# Nanobody variants against an integrase SAM-like N-terminal domain-containing protein

Target sequence: MSTAVALDECQPGLSVDLAEAVKHQHLSARTIHTYQHWITQYLAYYDLRSPRYLSESNVKEFLRYLVKNMSLSRARLNQAREALLFLYEKVLKKPLKRTEIVPKDS

Starting nanobody (VHH): EVQLVESGGGLVQPGGSLRLSCAASGFSIEFRAMSWVRQAPGKGLEWIGRIIFPGTTDYNPSLQSLVTISRDNSKNTLYLQMNSLRAEDTATYYCARNKGNTYLMLYWGQGTTVTVSS

Predicted structure:
């Protein structure tokens, strides 16, 4: 409910696009809930501006904000990163440059 | 039309507590960054703190121990709880909607006046 409200306020039809992408990817209910949580937070962070006008730098800024202000575990930060990659790659069809937002293997 | 209407101000004795309300209309406060700001007589604006979805708060360090910001999304209402009030907390208190994740304010309420006096 709150994710659908946030998505459609950003741009009409985006909640339908999310539902279609979730169906095509056969995501578990737990994964869907986690992704909706992080996507909604990201959109709210940017004042519900349409994510199609946002880019790698915006995702990096949001992830940095989460690290500095919310004391997230590494696992939860990874969940947020994966949710935003899903948003852009599968929902918006605007793949982000993963080297810009995913930490390199050590 | 975006509107913010503060209430709950008045006269309170030193050491007392007070809860201010801000009724918002024209948008949902659930998904917007919302701030409280105050202005003591003859002084500049002082940012108190903000609340951001899904409920994360961020406070002016000098006021952090005295204030709590909360909201009731079903009533579209923002709250400021103030405790251990002192004469220097006498001010007009404003609620405001932030511009995104910045400390710039897009919309302001009319303010509510709090007087802390013996």
């Amino acid at each position: 409910m709150s994710t659908a409200v946030a998505l459609d306020e950003c741009q009409p039809g985006l909640s339908v696009d999310l539902a279609e992408a979730v169906k095509h990817q056969h995501l578990s209910a737990r994964t869907i809930h986690t992704y909706q949580h992080w996507i909604t937070q990201y959109l709210a962070y940017y004042d519900l501006r349409s994510p199609r006008y946002l880019s790698e730098s915006n995702v990096k800024e949001f992830l940095r904000y989460l690290v500095k202000n919310m004391s997230l575990s590494r696992a939860r930060l990874n969940q947020a990163r994966e949710a935003l990659l899903f948003l852009y790659e599968k929902v918006l069809k605007k793949p982000l440059k993963r080297t810009e937002i995913v930490p390199k293997d050590s | 039309e975006v509107q913010l209407v503060e209430s709950g101000g008045g006269l309170v004795q030193p050491g007392g507590s007070l809860r201010l309300s801000c009724a918002a209309s024209g948008f949902s406060i659930e998904f917007r960054a919302m701030s409280w700001v105050r202005q003591a007589p003859g002084k500049g604006l002082e940012w108190i703190g903000r609340i951001i979805f899904p409920g994360t708060t961020d406070y002016n360090p000098s006021l952090q121990s005295l204030v709590t910001i909360s909201r009731d999304n079903s009533k579209n209402t923002l709250y400021l709880q103030m405790n251990s009030l002192r004469a220097e907390d006498t001010a007009t208190y404003y609620c405001a909607r932030n511009k995104g994740n910045t400390y710039l304010m897009l919309y302001w309420g009319q303010g509510t006046t709090v007087t802390v006096s013996s």

The target was an integrase SAM-like N-terminal domain-containing protein from Gammaproteobacteria, possibly a single domain of it. The site comprised its helical residues T3, V5, A6, E9, H37, T40, Q41, A44, Y45 and Y65, and its loop residues M1, S2, D47, L48 and M70.

Numbering is sequential along each chain rather than by an antibody scheme, and every mutation is in the nanobody. The structures were predicted and all binding outcomes inferred from them, with nothing measured.

## The CDR loops around target Q41 and D47

The starting nanobody served as the first working design. The prediction for P54F, in CDR2, was that it would make binding weaker. The proline had rested against target Q41, whereas the candidate could not be placed on the target with confidence. Extra bulk or the loss of proline's backbone constraint may have disturbed the loop, and P54 stayed.

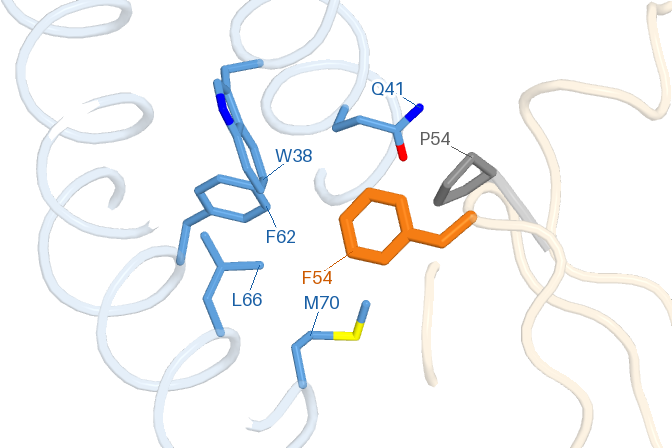
P54F beside target Q41, F62 and M70, with the old side chain in gray, the new one in orange and target residues in blue. Dashes in these pictures mark polar contacts in a single prediction; the description keeps to bonds found in a majority of the models.

The G100L candidate, in CDR3, was compared with the working design, and its predicted binding was judged worse. The glycine had only grazed target Y45 and D47, and leucine gave no reliable complex. There may have been too little room for a side chain, or the loop may have needed glycine's flexibility. G100 was kept.

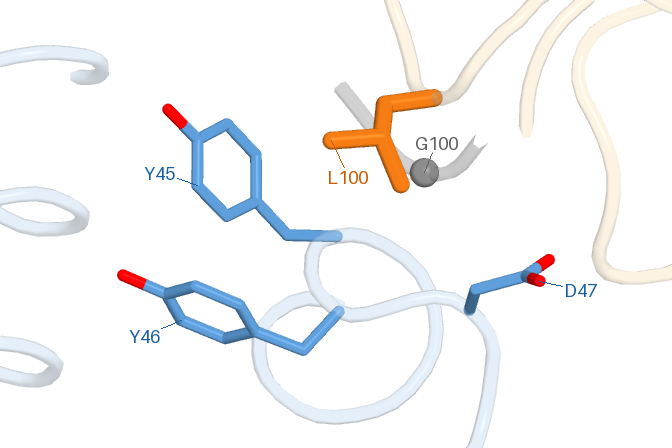
G100L beside target Y45, Y46 and D47.

For R32L, in CDR1, modelled binding to the target was much lower. The arginine had formed salt bridges with target E9 and D47, hydrogen-bonded to the backbone of that D47 and lain against target L48. Leucine offers neither charge nor side-chain hydrogen bonds, which probably explains why no convincing pose emerged. R32 remained.

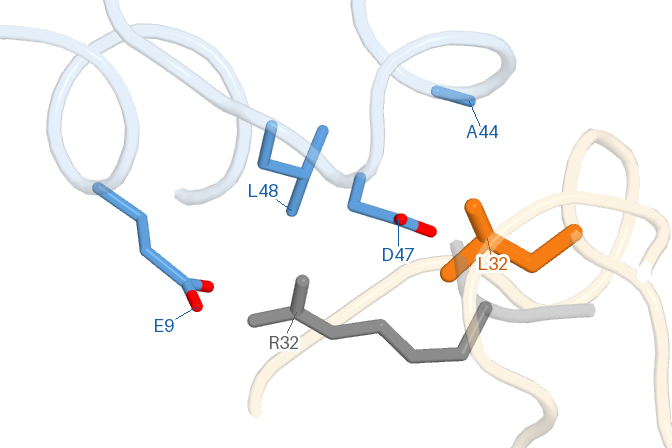
R32L among target E9, A44, D47 and L48.

## The rim at target M70, M1 and D47

The computation for T56M, in CDR2, gave essentially unaltered binding. Threonine had just reached target M70, while the longer methionine settled against both target Y65 and M70. The added contact brought no evident gain, perhaps because ordering a flexible side chain has a cost, and the mutation was not carried forward.

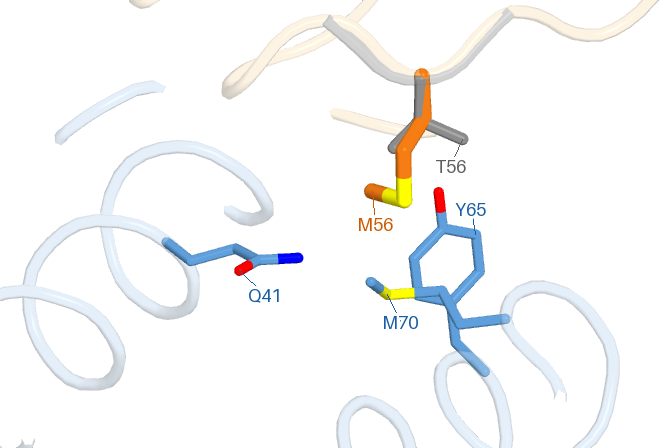
T56M near target Q41, Y65 and M70.

S28I, in CDR1, was predicted to make binding stronger. Serine had made no lasting contact, but isoleucine packed against target M1, plausibly giving that methionine a nonpolar partner. Nearby, binder F31 lost its contact with target L48. This candidate became the working design.

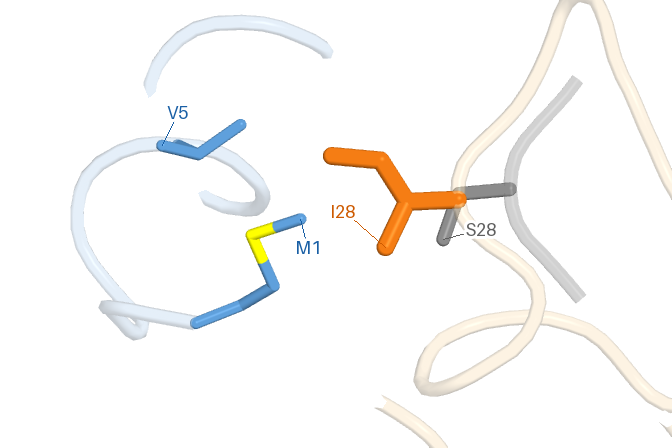
S28I beside target M1 and V5.

Set against the new working design, L106G in CDR3 was judged about equivalent in predicted binding. The leucine had merely brushed target D47, and glycine made no persistent contact. The side chain apparently contributed little to the interface, and L106 was left in place.

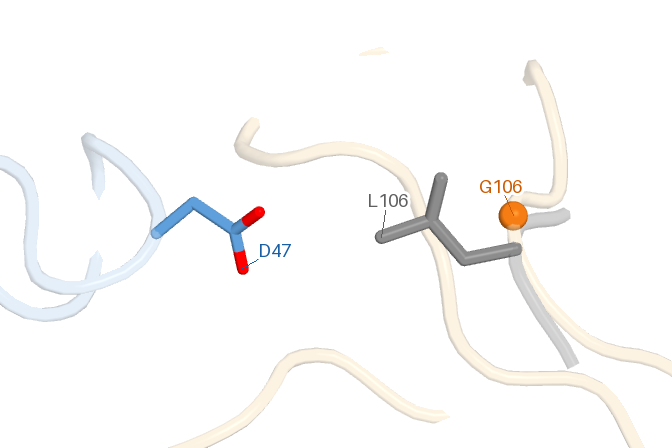
L106G near target D47.

## CDR1 and CDR2 along the target's N-terminus and helices

For E30W+P54T, spanning CDR1 and CDR2, expected binding was far lower. Binder E30 had lightly touched target M1, while P54 lay against target H37 and Q41. The candidate had no dependable pose and was dropped. Either the bulky tryptophan or the missing proline could have been responsible, since neither mutation was tried alone.

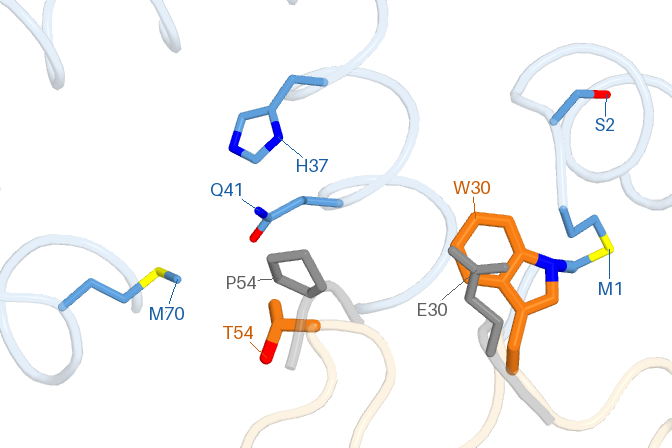
E30W+P54T with target M1, S2, H37 and Q41.

Weaker binding was computed for R32H, in CDR1. Histidine still packed against target D47, but arginine's salt bridges and its hydrogen bond to the target backbone were gone. Binder F31 also traded target M1 for L48, and binder N101 lost a backbone hydrogen bond with target Y45. Shorter and mostly neutral, histidine seemed unable to span the two acids, so R32 stayed.

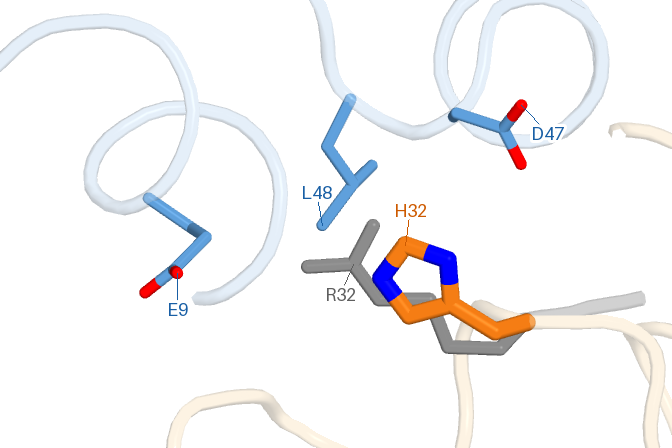
R32H facing target E9, D47 and L48.

According to the prediction, F31Y in CDR1 would make binding much weaker. Phenylalanine had nestled against target M1, A6 and T40. Tyrosine kept the latter two, exchanged target M1 for L48 and hydrogen-bonded to the backbone of target S2. These contacts did not explain so large a loss, although burying a polar hydroxyl may have been costly. F31 was retained.

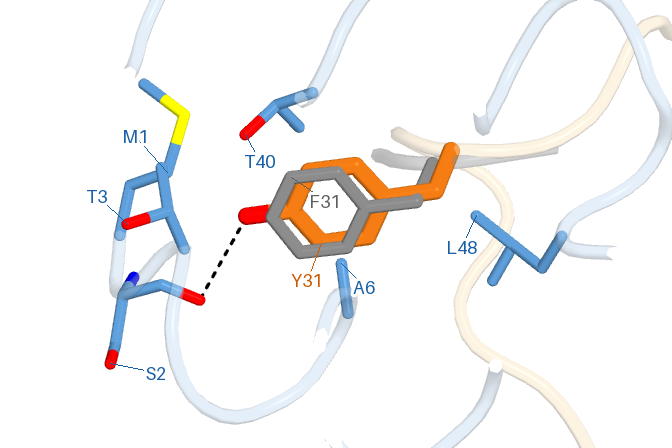
F31Y among target M1, S2, A6, T40 and L48.

## CDR2 between target T40 and Y65

The F53V+G100D candidate, altered in CDR2 and CDR3, was judged far worse than the working design in predicted binding. Binder F53 had covered target T40, Q41 and A44, and G100 had skimmed target Y45 and D47. No trustworthy complex formed in the model. Valine's smaller surface and an added negative charge near target D47 were both plausible causes, and neither mutation was kept.

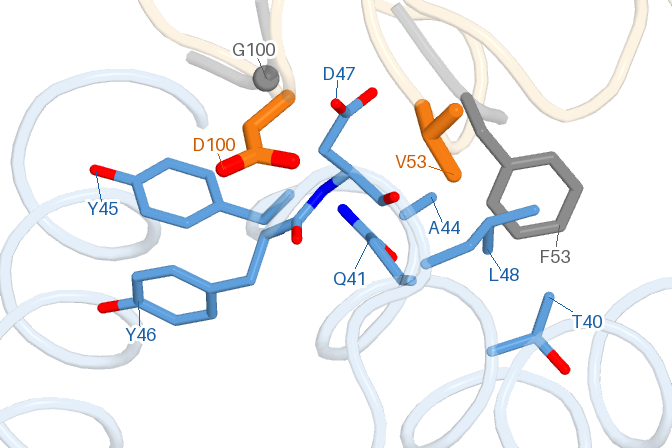
F53V+G100D laid onto the earlier design's pose, with target T40, Q41, A44, Y45 and D47.

For F53L alone, computed binding was much lower. Leucine still met target Q41 and A44 but no longer T40. Binder F31 also lost target M1 and T40 while gaining L48, and binder N101 lost its backbone hydrogen bond with target Y45. The broad aromatic ring appeared to help seat the neighbouring loops, and it was retained.

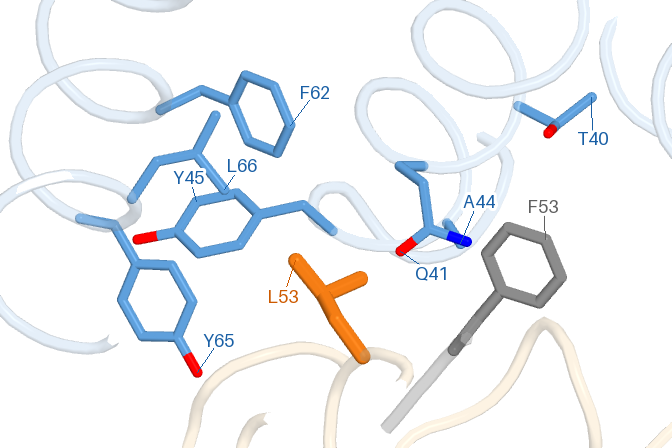
F53L against target T40, Q41, A44 and Y45.

The computation for I52N+T56V, both in CDR2, gave tighter binding. Isoleucine had scarcely reached target Y45 and Y65, whereas asparagine hydrogen-bonded to that Y65. At binder position 56, glancing contacts with target Y65 and M70 narrowed to M70 alone. Binder F31 gained packing against target T3, as did binder F53 against target H37. An amide suits a tyrosine hydroxyl, but neither mutation was isolated, so the credit belonged to the pair. Both entered the working design.

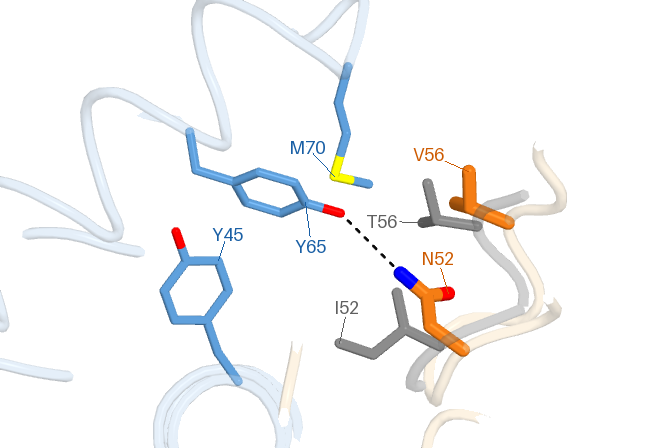
I52N+T56V beside target Y45, Y65 and M70.

## The helical face from target H37 to the D47 loop

F53I, in CDR2, was predicted to make binding far weaker. The phenylalanine now stretched across target H37, T40, Q41 and A44, and with isoleucine the nanobody's placement became uncertain. As with leucine, hydrophobicity alone seemed a poor substitute for a flat ring. The working design stood.

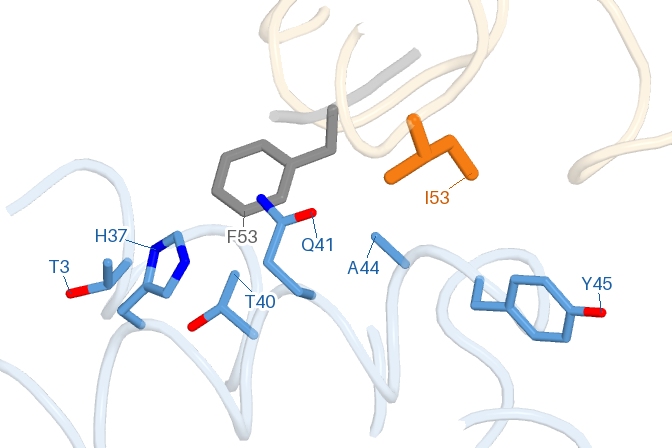
F53I against target H37, T40, Q41 and A44.

When F53I+L106F was compared with the working design, its modelled binding was judged far worse. It replaced both the CDR2 ring on the target helix and the CDR3 leucine at the fringe of target D47, and yielded no reliable pose. F53I alone had already caused a large predicted loss, which L106F did not rescue. Both were discarded.

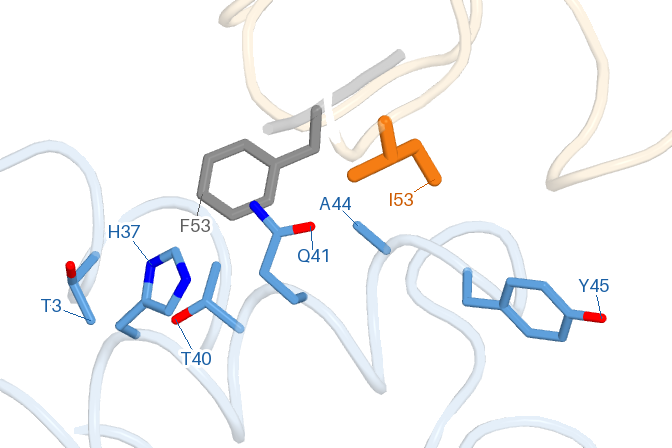
The pair's F53I mutation with target T3, H37, T40, Q41 and A44.

For R32F, in CDR1, predicted binding was far lower. Phenylalanine could not reproduce arginine's salt bridges to target E9 and D47, and the complex was left unresolved. Both nonpolar replacements had thus fared worse than polar histidine, each against its own working design, as might be expected at an acidic patch. R32 was kept.

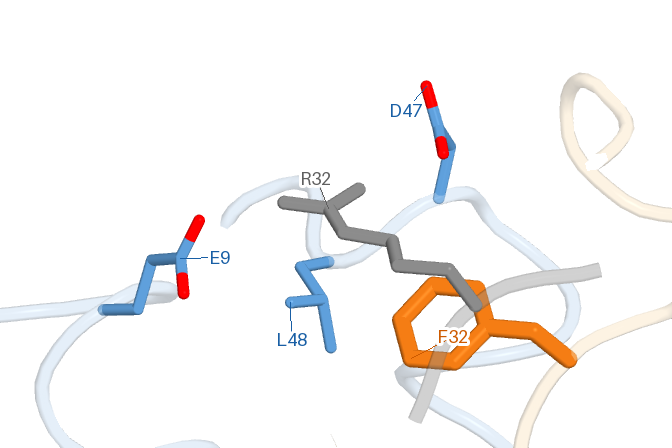
R32F facing target E9, D47 and L48.

Much weaker binding was computed for E30G+F53I, in CDR1 and CDR2. Binder E30 had made only faint contact with target M1, whereas F53 had covered the helical face. The candidate lacked a credible pose and was set aside. F53I was enough to account for this, leaving the effect of E30G unknown.

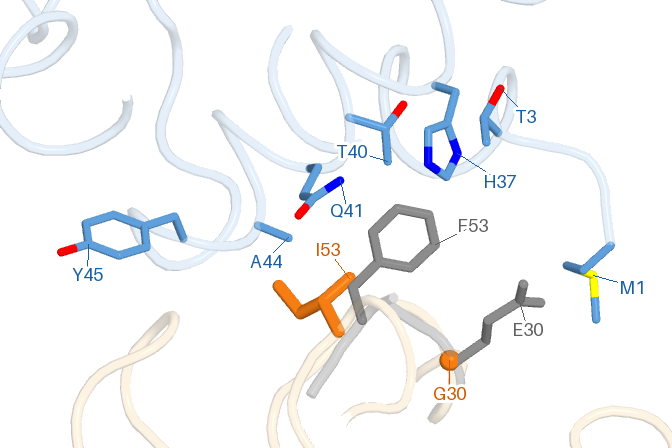
E30G+F53I laid onto the earlier design's pose, with target M1, H37, T40, Q41 and A44.

The prediction for E30S+G100A, in CDR1 and CDR3, was that binding would be much weaker. In the working design, E30 bordered target M1 and G100 made a backbone hydrogen bond to target D47. The candidate could not be positioned confidently and was not adopted. Even a methyl group may have disturbed the CDR3 backbone, in keeping with G100L, but E30S could also have contributed.

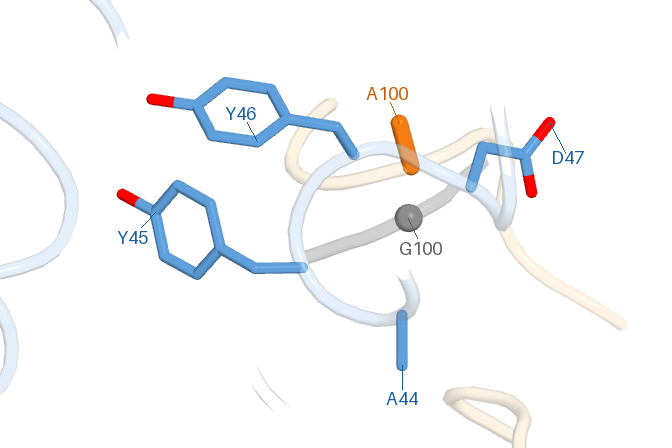
G100A laid onto the earlier design's pose, beside target A44, Y45, Y46 and D47.

Against the working design, I28T+F53V, in CDR1 and CDR2, was judged far worse in predicted binding. It put a smaller, more polar residue where isoleucine had met target M1, and removed the ring lying across target H37, T40, Q41 and A44. No firm pose resulted. The other F53 replacements cast suspicion on valine, although the two effects were not separated. Neither mutation was retained.

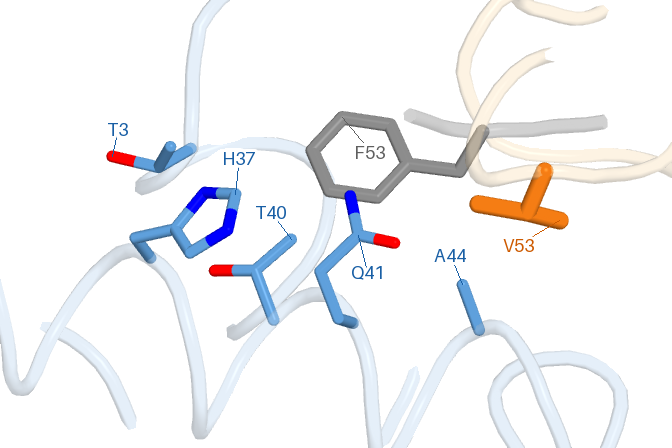
F53V against target T3, H37, T40, Q41 and A44.

For K99R, in CDR3, modelled binding to the target was higher. Lysine had hardly touched target D47, while arginine packed against it. Both are positively charged and no salt bridge was seen, so arginine's longer reach and broad guanidinium group were the likelier explanation. The mutation was carried forward.

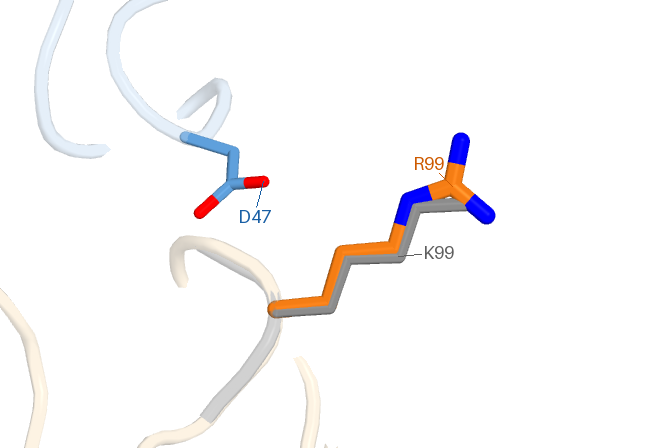
K99R beside target D47.

## The interface as a whole

The highest-ranked design was S28I+I52N+T56V+K99R. Its predicted binding was far better than that of the starting nanobody, and its interface was modelled with confidence.

Final sequence: EVQLVESGGGLVQPGGSLRLSCAASGFIIEFRAMSWVRQAPGKGLEWIGRINFPGVTDYNPSLQSLVTISRDNSKNTLYLQMNSLRAEDTATYYCARNRGNTYLMLYWGQGTTVTVSS

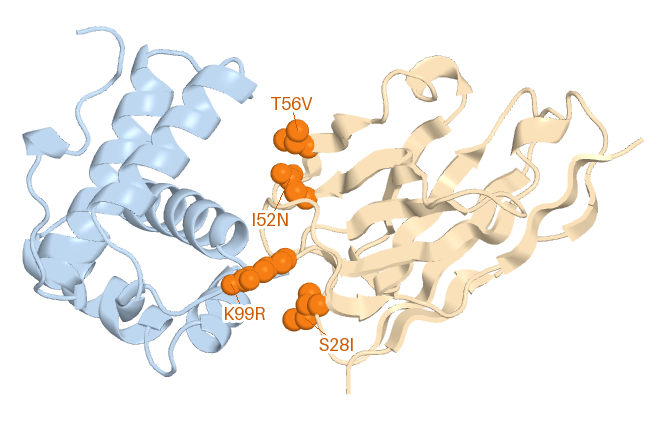
The whole final complex, with the target in pale blue, the nanobody in pale orange and side chains that differ from the start as orange spheres.

The predictions favored a binder built around F31, R32 and F53. Binder F31 supplied a nonpolar ring against target M1, T3, A6 and T40. Binder R32 offered a long, positive side chain to target E9 and D47, and binder F53 laid an aromatic surface across target H37, T40, Q41 and A44.

Around that core, they favored hydrophobic I28 against target M1 and V5, R99 against target D47, and the N52 and V56 pair, with the asparagine hydrogen-bonded to target Y65. Binder P54 was best left against target Q41. In CDR3, G100 and N101 provided backbone hydrogen bonds to target D47 and Y45 respectively, although N101 was never varied.

The predictions argued against an uncharged residue at binder position 32, an aliphatic one at 53, a ring hydroxyl at 31, and added bulk at 54 or 100. Single mutations at 56 and 106 made little computed difference, so those positions appeared to allow more freedom.